# Side-chain swaps in a nanobody designed against HigA

The target is a HigA-family addiction module antidote protein from Pseudomonadota.

Target sequence: MRATTDQWNPHWAVHPGEHLAACIGSHGLSRERFARVADIPVETIDAIIGGQHPITLDIAVRIERSLGIMPDLWFILQSKWHRQQKAS

Starting nanobody, numbered sequentially along its chain: QVQLVESGGGVVQPGRSLRLSCAASGFTASILQTGWYRQAPGKQRELVARISSSGSNINYADSVKGRFTISRDNSKNTMYLQMNSLKPEDTAVYYCAAGQAGPGFTEYGHWGQGTQVTVSS

Predicted structure:
């Protein structure tokens, strides 16, 4: 049951990188430490967070191994983001 | 419990500036984006500005571009809206809002109680 009467309706979809940044932060990790644990270059993580690089299958698998997040969730988010971007 | 508290509203003359603050408390993790909405009497609530949690993505309503600037200070868990060159059309209740990540990468909204901004000569 909803607790509020106002519906959250943001005008812009969130890039998957913003969810990644939230996940890293919620696990108490810096970007650099997460990069080491996940075996992903820190510059790639920064590019993903900044919206300039997609989460590829290889990256999604590395995130699953390090944070336990199913790869399909990232692809759902990316599809949502791409639909928004094609408008202009 | 997540709470957002706005401050900095007031009555000012056209052409003047105000700076709104939004203090967040009860956040444990996973805020994806924050922003400001406004609602004038008899109108629908509209987005004014948003900023992603990373700070890398910022959007403004066309009506405020070049005049308003959104920013955050993560060390203080505070978001700001600098409002310059205020016009009577900017008169509204301004609400701070935040989108929090939920299960399955969903997003849940949180709202402040609002702060009144009145621009009149």
């Amino acid at each position: 049951m909803r607790a509020t009467t106002d519906q959250w309706n943001p005008h812009w979809a969130v890039h998957p990188g913003e969810h990644l940044a939230a996940c890293i932060g919620s696990h108490g990790l810096s970007r650099e430490r997460f990069a080491r644990v996940a075996d992903i270059p820190v510059e790639t993580i920064d590019a993903i967070i900044g919206g300039q690089h997609p989460i590829t299958l290889d990256i999604a698998v590395r995130i699953e191994r390090s944070l336990g997040i199913m790869p399909d969730l990232w692809f759902i988010l990316q599809s949502k983001w791409h639909r928004q971007q094609k408008a202009s | 419990q997540v709470q957002l508290v706005e401050s900095g509203g007031g009555v000012v003359q056209p052409g003047r500036s105000l700076r709104l603050s939004c203090a967040a408390s009860g956040f444990t993790a996973s805020i994806l984006q924050t922003g400001w909405y406004r609602q004038a009497p008899g109108k629908q609530r509209e987005l004014v500005a948003r900023i992603s949690s990373s700070g890398s993505n910022i959007n403004y309503a066309d009506s405020v571009k070049g005049r308003f600037t959104i920013s955050r200070d993560n060390s203080k868990n505070t978001m700001y809206l600098q409002m310059n060159s205020l016009k009577p059309e900017d008169t509204a209740v301004y609400y701070c809002a935040a989108g929090q990540a939920g299960p399955g990468f969903t997003e849940y909204g949180h709202w402040g109680q609002g702060t009144q901004v009145t621009v009149s000569s």

All structures and outcomes described here are computed predictions, with no binding measurements behind them.

## 1. Arg50 to Tyr

The first mutant changes the binder's Arg50 to Tyr in CDR2, where the arginine rests against target Trp12. Predicted binding is weaker than for the starting design, which remains the template. The mutant cannot be placed reliably on the target, but a rigid ring may be a poor substitute for the long, flexible arginine.

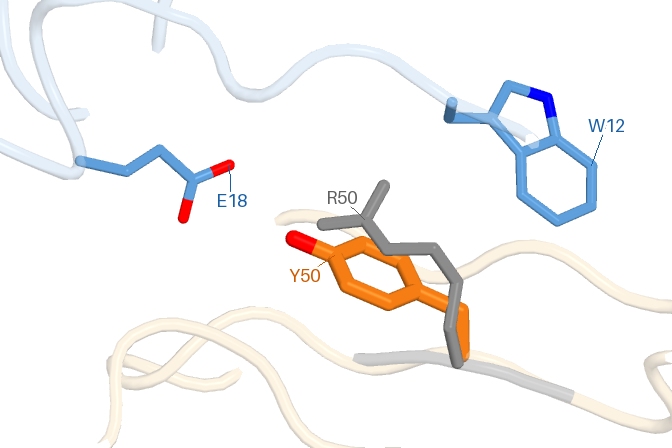
Arg50 to Tyr, overlaid on the template's pose, with the old side chain gray, the new one orange, and target Trp12 and Glu18 blue. Dashes in these pictures mark polar contacts in a single prediction; the discussion ignores those that don't recur across predictions.

## 2. Thr106 to His

Thr106 to His alters a CDR3 residue that only grazes target His19. Predicted affinity is essentially unchanged, and the swap is not kept. The histidine finds no lasting partner on the target, suggesting that this position contributes little.

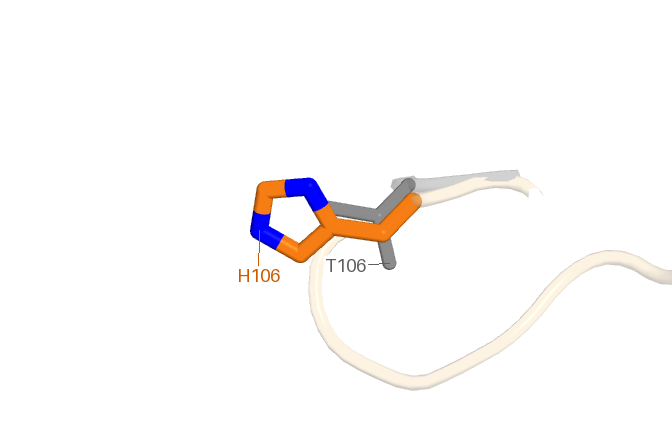
Thr106 to His, with no target residue near enough to be drawn.

## 3. Ser52 to Asp

Ser52 in CDR2, which lies against target Glu18 and hydrogen-bonds to it, becomes Asp. Predicted binding stays about the same, so the template keeps serine. The aspartate still touches Glu18 but trades the hydrogen bond for a close approach of two negative charges. New packing between binder Ser30 and target Ala22 may offset that cost.

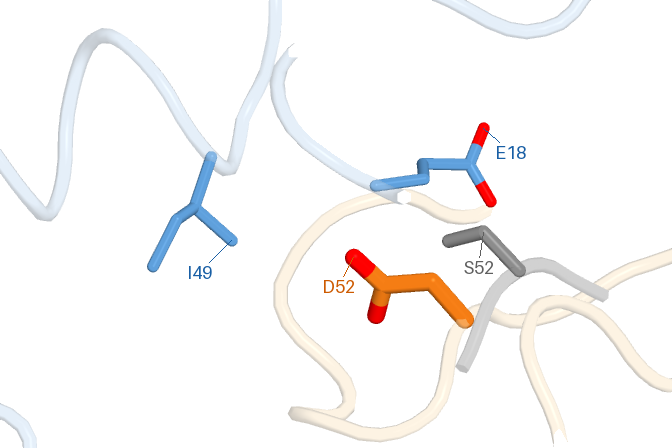
Ser52 to Asp, with target Glu18 and Ile49.

## 4. Leu32 to Tyr

Leu32 to Tyr replaces a CDR1 side chain nestled among target Val14, Glu18 and His19. Predicted affinity decreases, and leucine stays. No dependable binding geometry emerges, though the space plausibly suits a compact aliphatic group better than a long aromatic one.

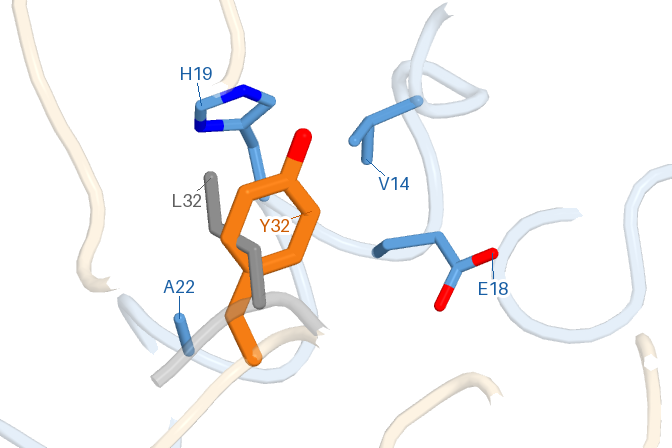
Leu32 to Tyr, overlaid on the template's pose, with target Val14, Glu18, His19 and Ala22.

## 5. Ala98 to Trp

In CDR3, Ala98 to Trp enlarges a residue in marginal contact with target Trp8. Predicted binding is comparable to the template's, and the swap is set aside. The indole makes no more of Trp8 than alanine does, so its bulk appears to go unused. Elsewhere, a hydrogen bond to target Glu18 passes from binder Ser52 to the Ser53 backbone, and binder Glu107 loses its packing against Trp8.

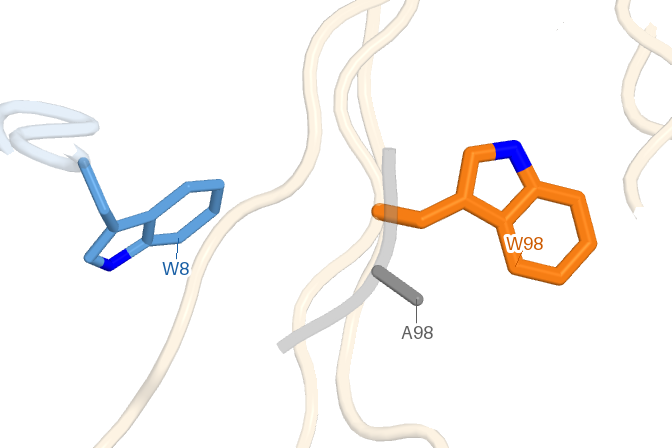
Ala98 to Trp, with target Trp8.

## 6. Phe105 to Val

Phe105 to Val shrinks a CDR3 residue seated in a largely hydrophobic patch of target His19, Cys23, Ile69, Leu73, Trp74 and Leu77. The mutant has weaker predicted binding and is dropped. Its placement on the target is uncertain, but valine is probably too short to cover the surface that the phenyl ring spans.

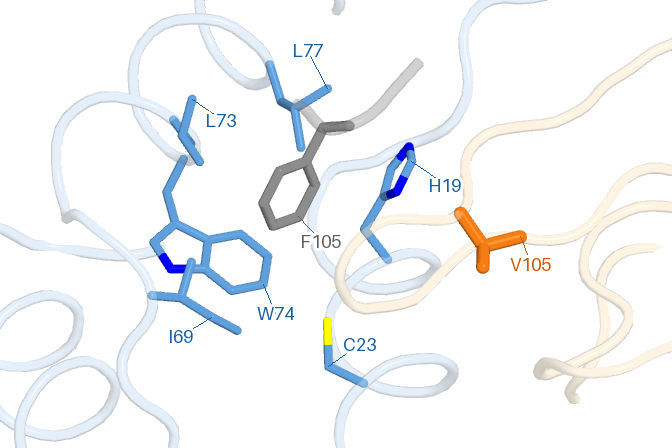
Phe105 to Val, overlaid on the template's pose, with target His19, Cys23, Ile69, Leu73, Trp74 and Leu77.

## 7. Ser30 to Asn

Ser30 in CDR1, which brushes target Ala22, becomes Asn. Predicted affinity increases, and this mutant becomes the template. The asparagine lightly touches both Ala22 and Ser26 on the target helix. A slightly longer polar group may fit this edge better, although such faint contacts do not fully explain the gain.

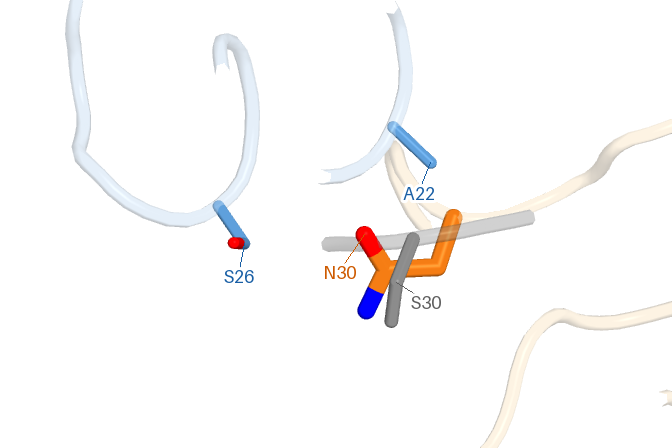
Ser30 to Asn, with target Ala22 and Ser26.

## 8. Asn57 to Gln

Asn57 to Gln lengthens a CDR2 side chain that just reaches target His15 and Trp81. Predicted binding is much stronger, and Gln57 joins Asn30 in the template.

The glutamine hydrogen-bonds to the target backbone at Ala13 and His15 and lies against Val14 and His15. Binder Arg50 also gains a hydrogen bond to the backbone of target Trp12. Loops often leave backbone polar groups available, and the extra methylene probably brings the amide within reach of them.

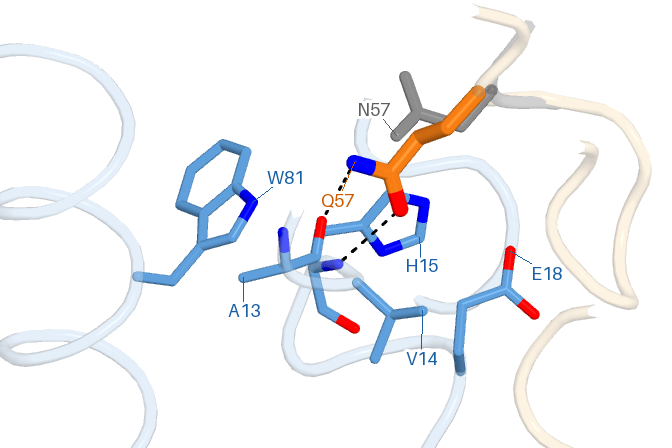
Asn57 to Gln, with target Ala13, Val14, His15, Glu18 and Trp81.

## 9. Gln33 to Tyr

Gln33 to Tyr changes a CDR1 residue that contacts target Trp8 and Val14 and hydrogen-bonds to the Trp12 backbone. Predicted affinity decreases sharply, so glutamine is retained. The tyrosine keeps both packing partners but bonds to Trp8 instead of the backbone.

Although binder Phe105 gains contact with target Cys23, binder Leu32 loses target Val14, and hydrogen bonds from binder Ser56 and Glu107 to target His15 and Trp8, respectively, disappear. The larger side chain may crowd its neighbors out of position.

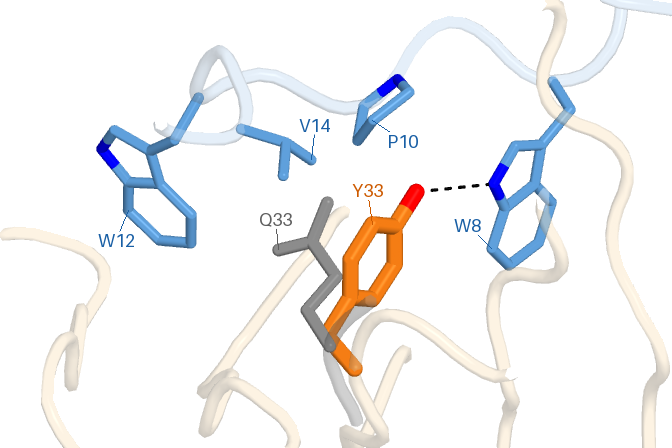
Gln33 to Tyr, with target Trp8, Pro10, Trp12 and Val14.

## 10. Leu32 to Phe

Binder Leu32, still set against target Val14, Glu18 and His19, becomes Phe. Predicted binding is far weaker, and the template stands. As with tyrosine, no reliable complex is modelled. Since phenylalanine lacks the hydroxyl, the ring's size or shape is the likely shared problem.

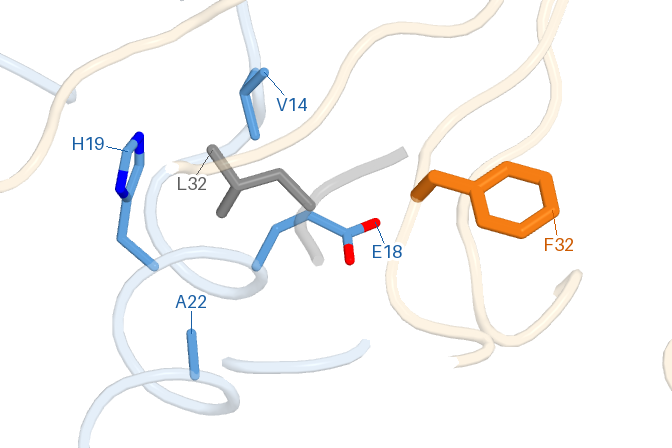
Leu32 to Phe, with target Val14, Glu18, His19 and Ala22.

## 11. Ala101 to Gln

Ala101 to Gln extends a CDR3 residue that skims target His19 and Ala22. Predicted affinity increases, and the swap is carried forward with Asn30 and Gln57. The glutamine hydrogen-bonds to both the backbone and side chain of His19 and rests on Ala22, while binder Phe105 regains contact with target Cys23. A longer polar side chain apparently turns a loose approach into a specific attachment to the helix.

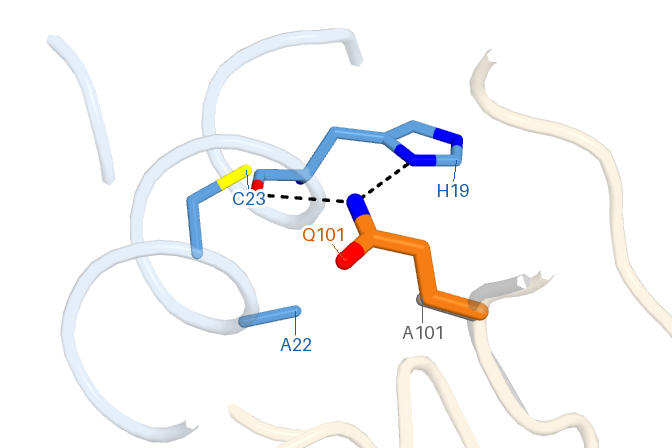
Ala101 to Gln, with target His19, Ala22 and Cys23.

## 12. Ser53 to Asn

Ser53 in CDR2, at the fringe of target Glu18, becomes Asn. There is no appreciable change in predicted binding, and serine stays. The asparagine is just as peripheral, which may explain why the swap matters little. A new backbone hydrogen bond between binder Trp111 and target Arg2 brings no evident benefit.

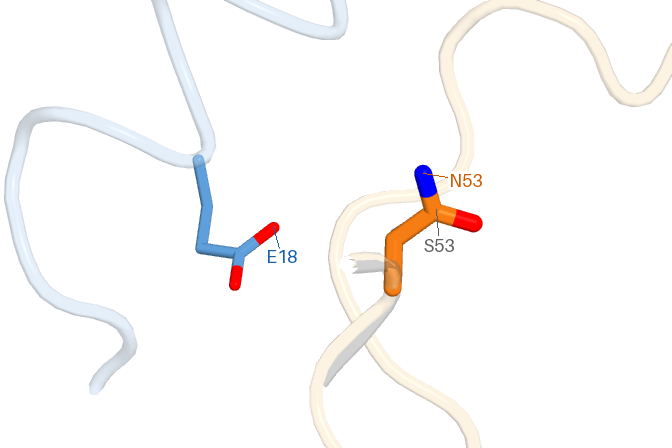
Ser53 to Asn, with target Glu18.

## 13. Arg50 to Glu

Arg50 to Glu reverses the charge of a binder residue that leans on target Trp12 and now hydrogen-bonds to the backbones of Trp12 and Ala13. A large decrease in predicted affinity leaves arginine in the template.

The glutamate still touches Trp12, but the hydrogen bonds vanish and the nanobody shifts. Binder Leu32 parts from target Val14, and binder Ser56 from target His15 and Gly50. Arginine probably anchors the target loop by donating hydrogen bonds to its carbonyls, which a carboxylate cannot do.

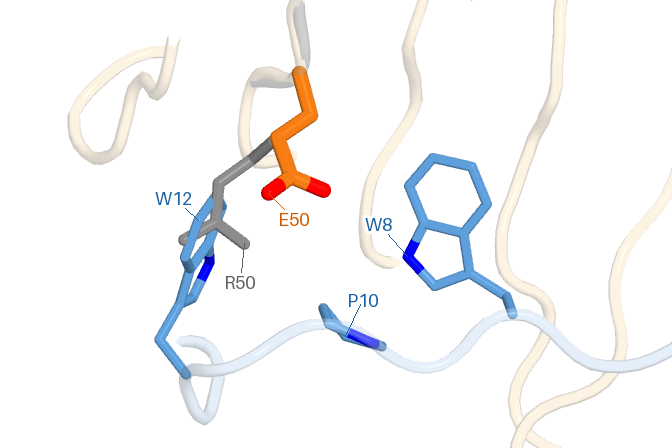
Arg50 to Glu, with the template overlaid on the mutant, beside target Trp8, Pro10 and Trp12.

## 14. Gln33 to Arg

Binder Gln33, which touches target Trp8 and Val14 and bonds to the Trp12 backbone, becomes Arg. Predicted binding is much weaker, and the swap is discarded.

The arginine preserves these interactions and adds packing with target Pro10 and Trp12, while binder Gln101 settles against target His19. However, binder Leu32 loses target Val14, and binder Leu47 loses target His11 and Trp12. As with tyrosine, a larger residue here seems to make its contacts at its neighbors' expense.

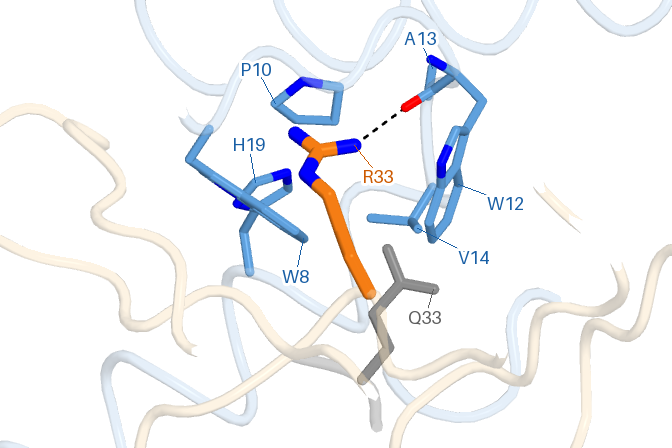
Gln33 to Arg, with target Trp8, Pro10, Trp12, Ala13, Val14 and His19.

## 15. Asn30 to Leu

Asn30 to Leu removes the polar amide from a binder residue that now sits against target Ala22. Predicted affinity decreases steeply, so Asn30 remains. The nanobody adopts a different orientation, with the leucine on target Leu73, Trp74 and Leu77. Binder Phe105 occupies this patch in the template, so an added hydrophobic residue may encourage a competing, poorer arrangement.

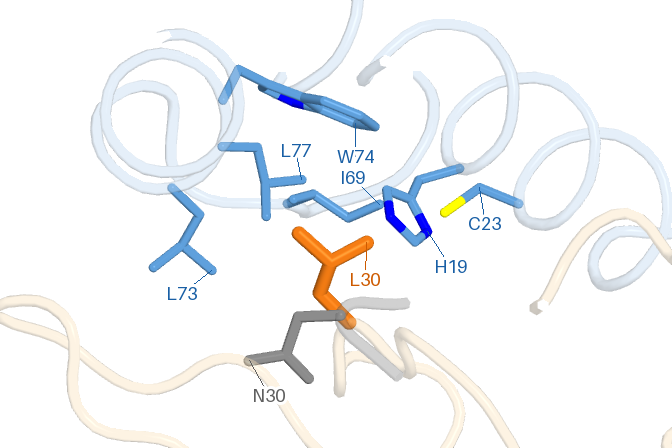
Asn30 to Leu, with the template overlaid on the mutant, beside target His19, Cys23, Ile69, Leu73, Trp74 and Leu77.

## 16. Asn30 to Tyr

Asn30 to Tyr puts an aromatic ring at the same binder position beside target Ala22. This mutant has far weaker predicted binding and is not kept. The tyrosine hydrogen-bonds to target Glu18 and lies across Glu18, Ala21 and Ala22.

Meanwhile, binder Ala29 leaves target Gly25, and binder Ser56 trades its bond to target His15 for one to the Gly50 backbone. The ring may disturb the surrounding fit, though the contacts do not clearly account for so large a loss.

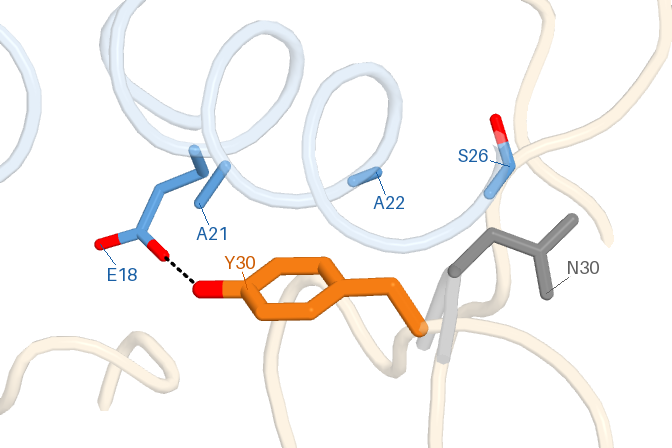
Asn30 to Tyr, with target Glu18, Ala21, Ala22 and Ser26.

## 17. Ala98 to Trp

Ala98 to Trp recurs on the current template, where the binder's alanine still only grazes target Trp8. This time predicted affinity decreases, and alanine is retained. The tryptophan has no persistent target contact, and binder Ala29 loses its packing against target Gly25. The cause is unclear, but a swap that is neutral in one template can evidently carry a cost in another.

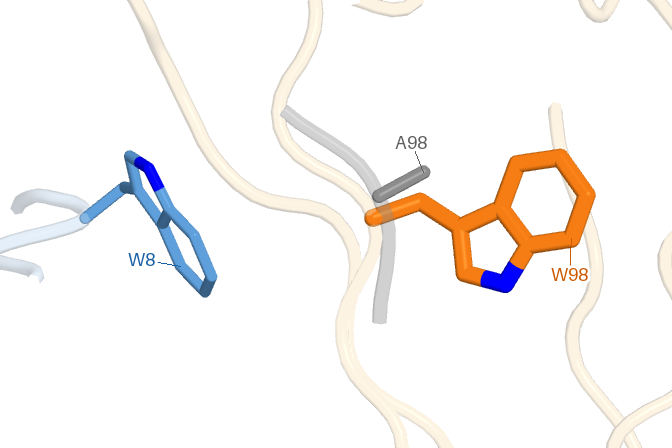
Ala98 to Trp, shown with target Trp8.

## 18. Asn59 to Val

Asn59 in CDR2, which flanks target Trp12, becomes Val. Predicted binding is weaker, leaving the template unchanged. The valine does not hold contact with the target, binder Leu47 loses target His11 and Trp12, and binder Arg50 loses its bond to the target Ala13 backbone.

Binder Gln57 and Phe105 gain packing with target Trp12 and Ile69, respectively, apparently too little to compensate. The branched side chain may unsettle the residues cradling Trp12.

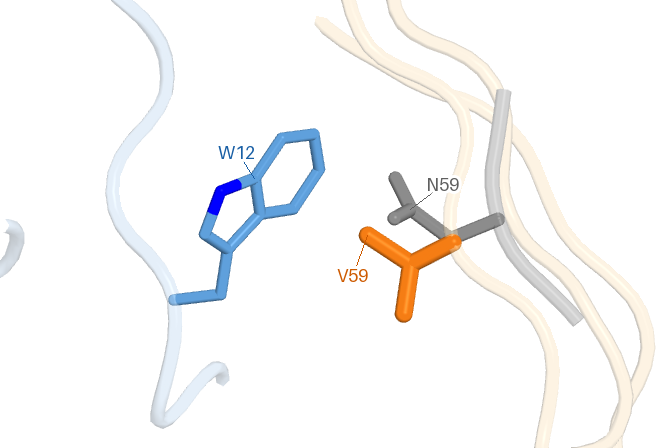
Asn59 to Val, with target Trp12.

## 19. Gln57 to Tyr

Gln57 to Tyr replaces the binder side chain that bonds to the target backbone at Ala13 and His15 and lies along Val14 and His15. Predicted affinity decreases, and glutamine stays. The tyrosine contacts target His15 and Trp81 but makes neither backbone bond. Binder Arg50 and Ser56 also lose their bonds to target Trp12 and His15, respectively, suggesting that ring packing cannot replace this polar network.

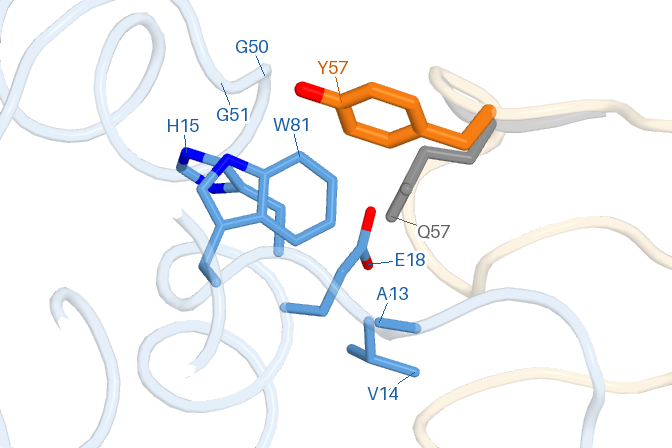
Gln57 to Tyr, with target Ala13, Val14, His15, Glu18, Gly50, Gly51 and Trp81.

## The final design and the target's preferences

The best design is mutant 11, which combines Ser30 to Asn, Asn57 to Gln and Ala101 to Gln. Its predicted binding is much stronger than that of the starting nanobody, and its interface is modelled with confidence.

Final sequence: QVQLVESGGGVVQPGRSLRLSCAASGFTANILQTGWYRQAPGKQRELVARISSSGSQINYADSVKGRFTISRDNSKNTMYLQMNSLKPEDTAVYYCAAGQQGPGFTEYGHWGQGTQVTVSS

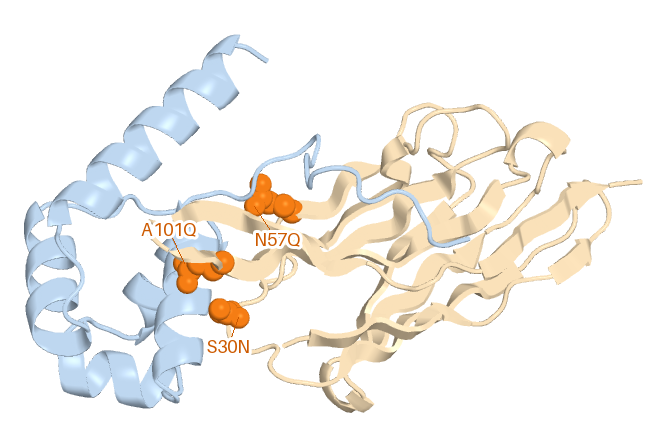
The whole final complex, with the target pale blue, the binder pale orange, and side chains that differ from the start as orange spheres.

Along the target loop from Trp8 to His15, the predictions favor flexible hydrogen-bond donors long enough to reach the backbone, supplied by binder Gln33, Arg50 and Gln57. The loop's tryptophans are also covered: binder Tyr37, Ala97, Glu107 and Trp111 surround target Trp8, while binder Leu47, Arg50 and Asn59 flank target Trp12.

On the target helices, they favor a large aromatic residue at binder position 105 for the hydrophobic patch, leucine at 32 beside target Glu18 and His19, glutamine at 101 to bond with His19, and a small polar amide at 30. Binder Ser52, Ser54 and Ser56 hydrogen-bond to target Glu18, although position 52 tolerates aspartate.

The predictions disfavor aromatic rings at binder positions 32 and 57, bulkier residues at 33, leucine or tyrosine at 30, tyrosine or glutamate at 50, and valine at 59 or 105. Tryptophan at 98 is neutral at best. Overall, they favor modest polar extensions that bring a loosely engaged residue within reach of a partner while leaving established contacts intact.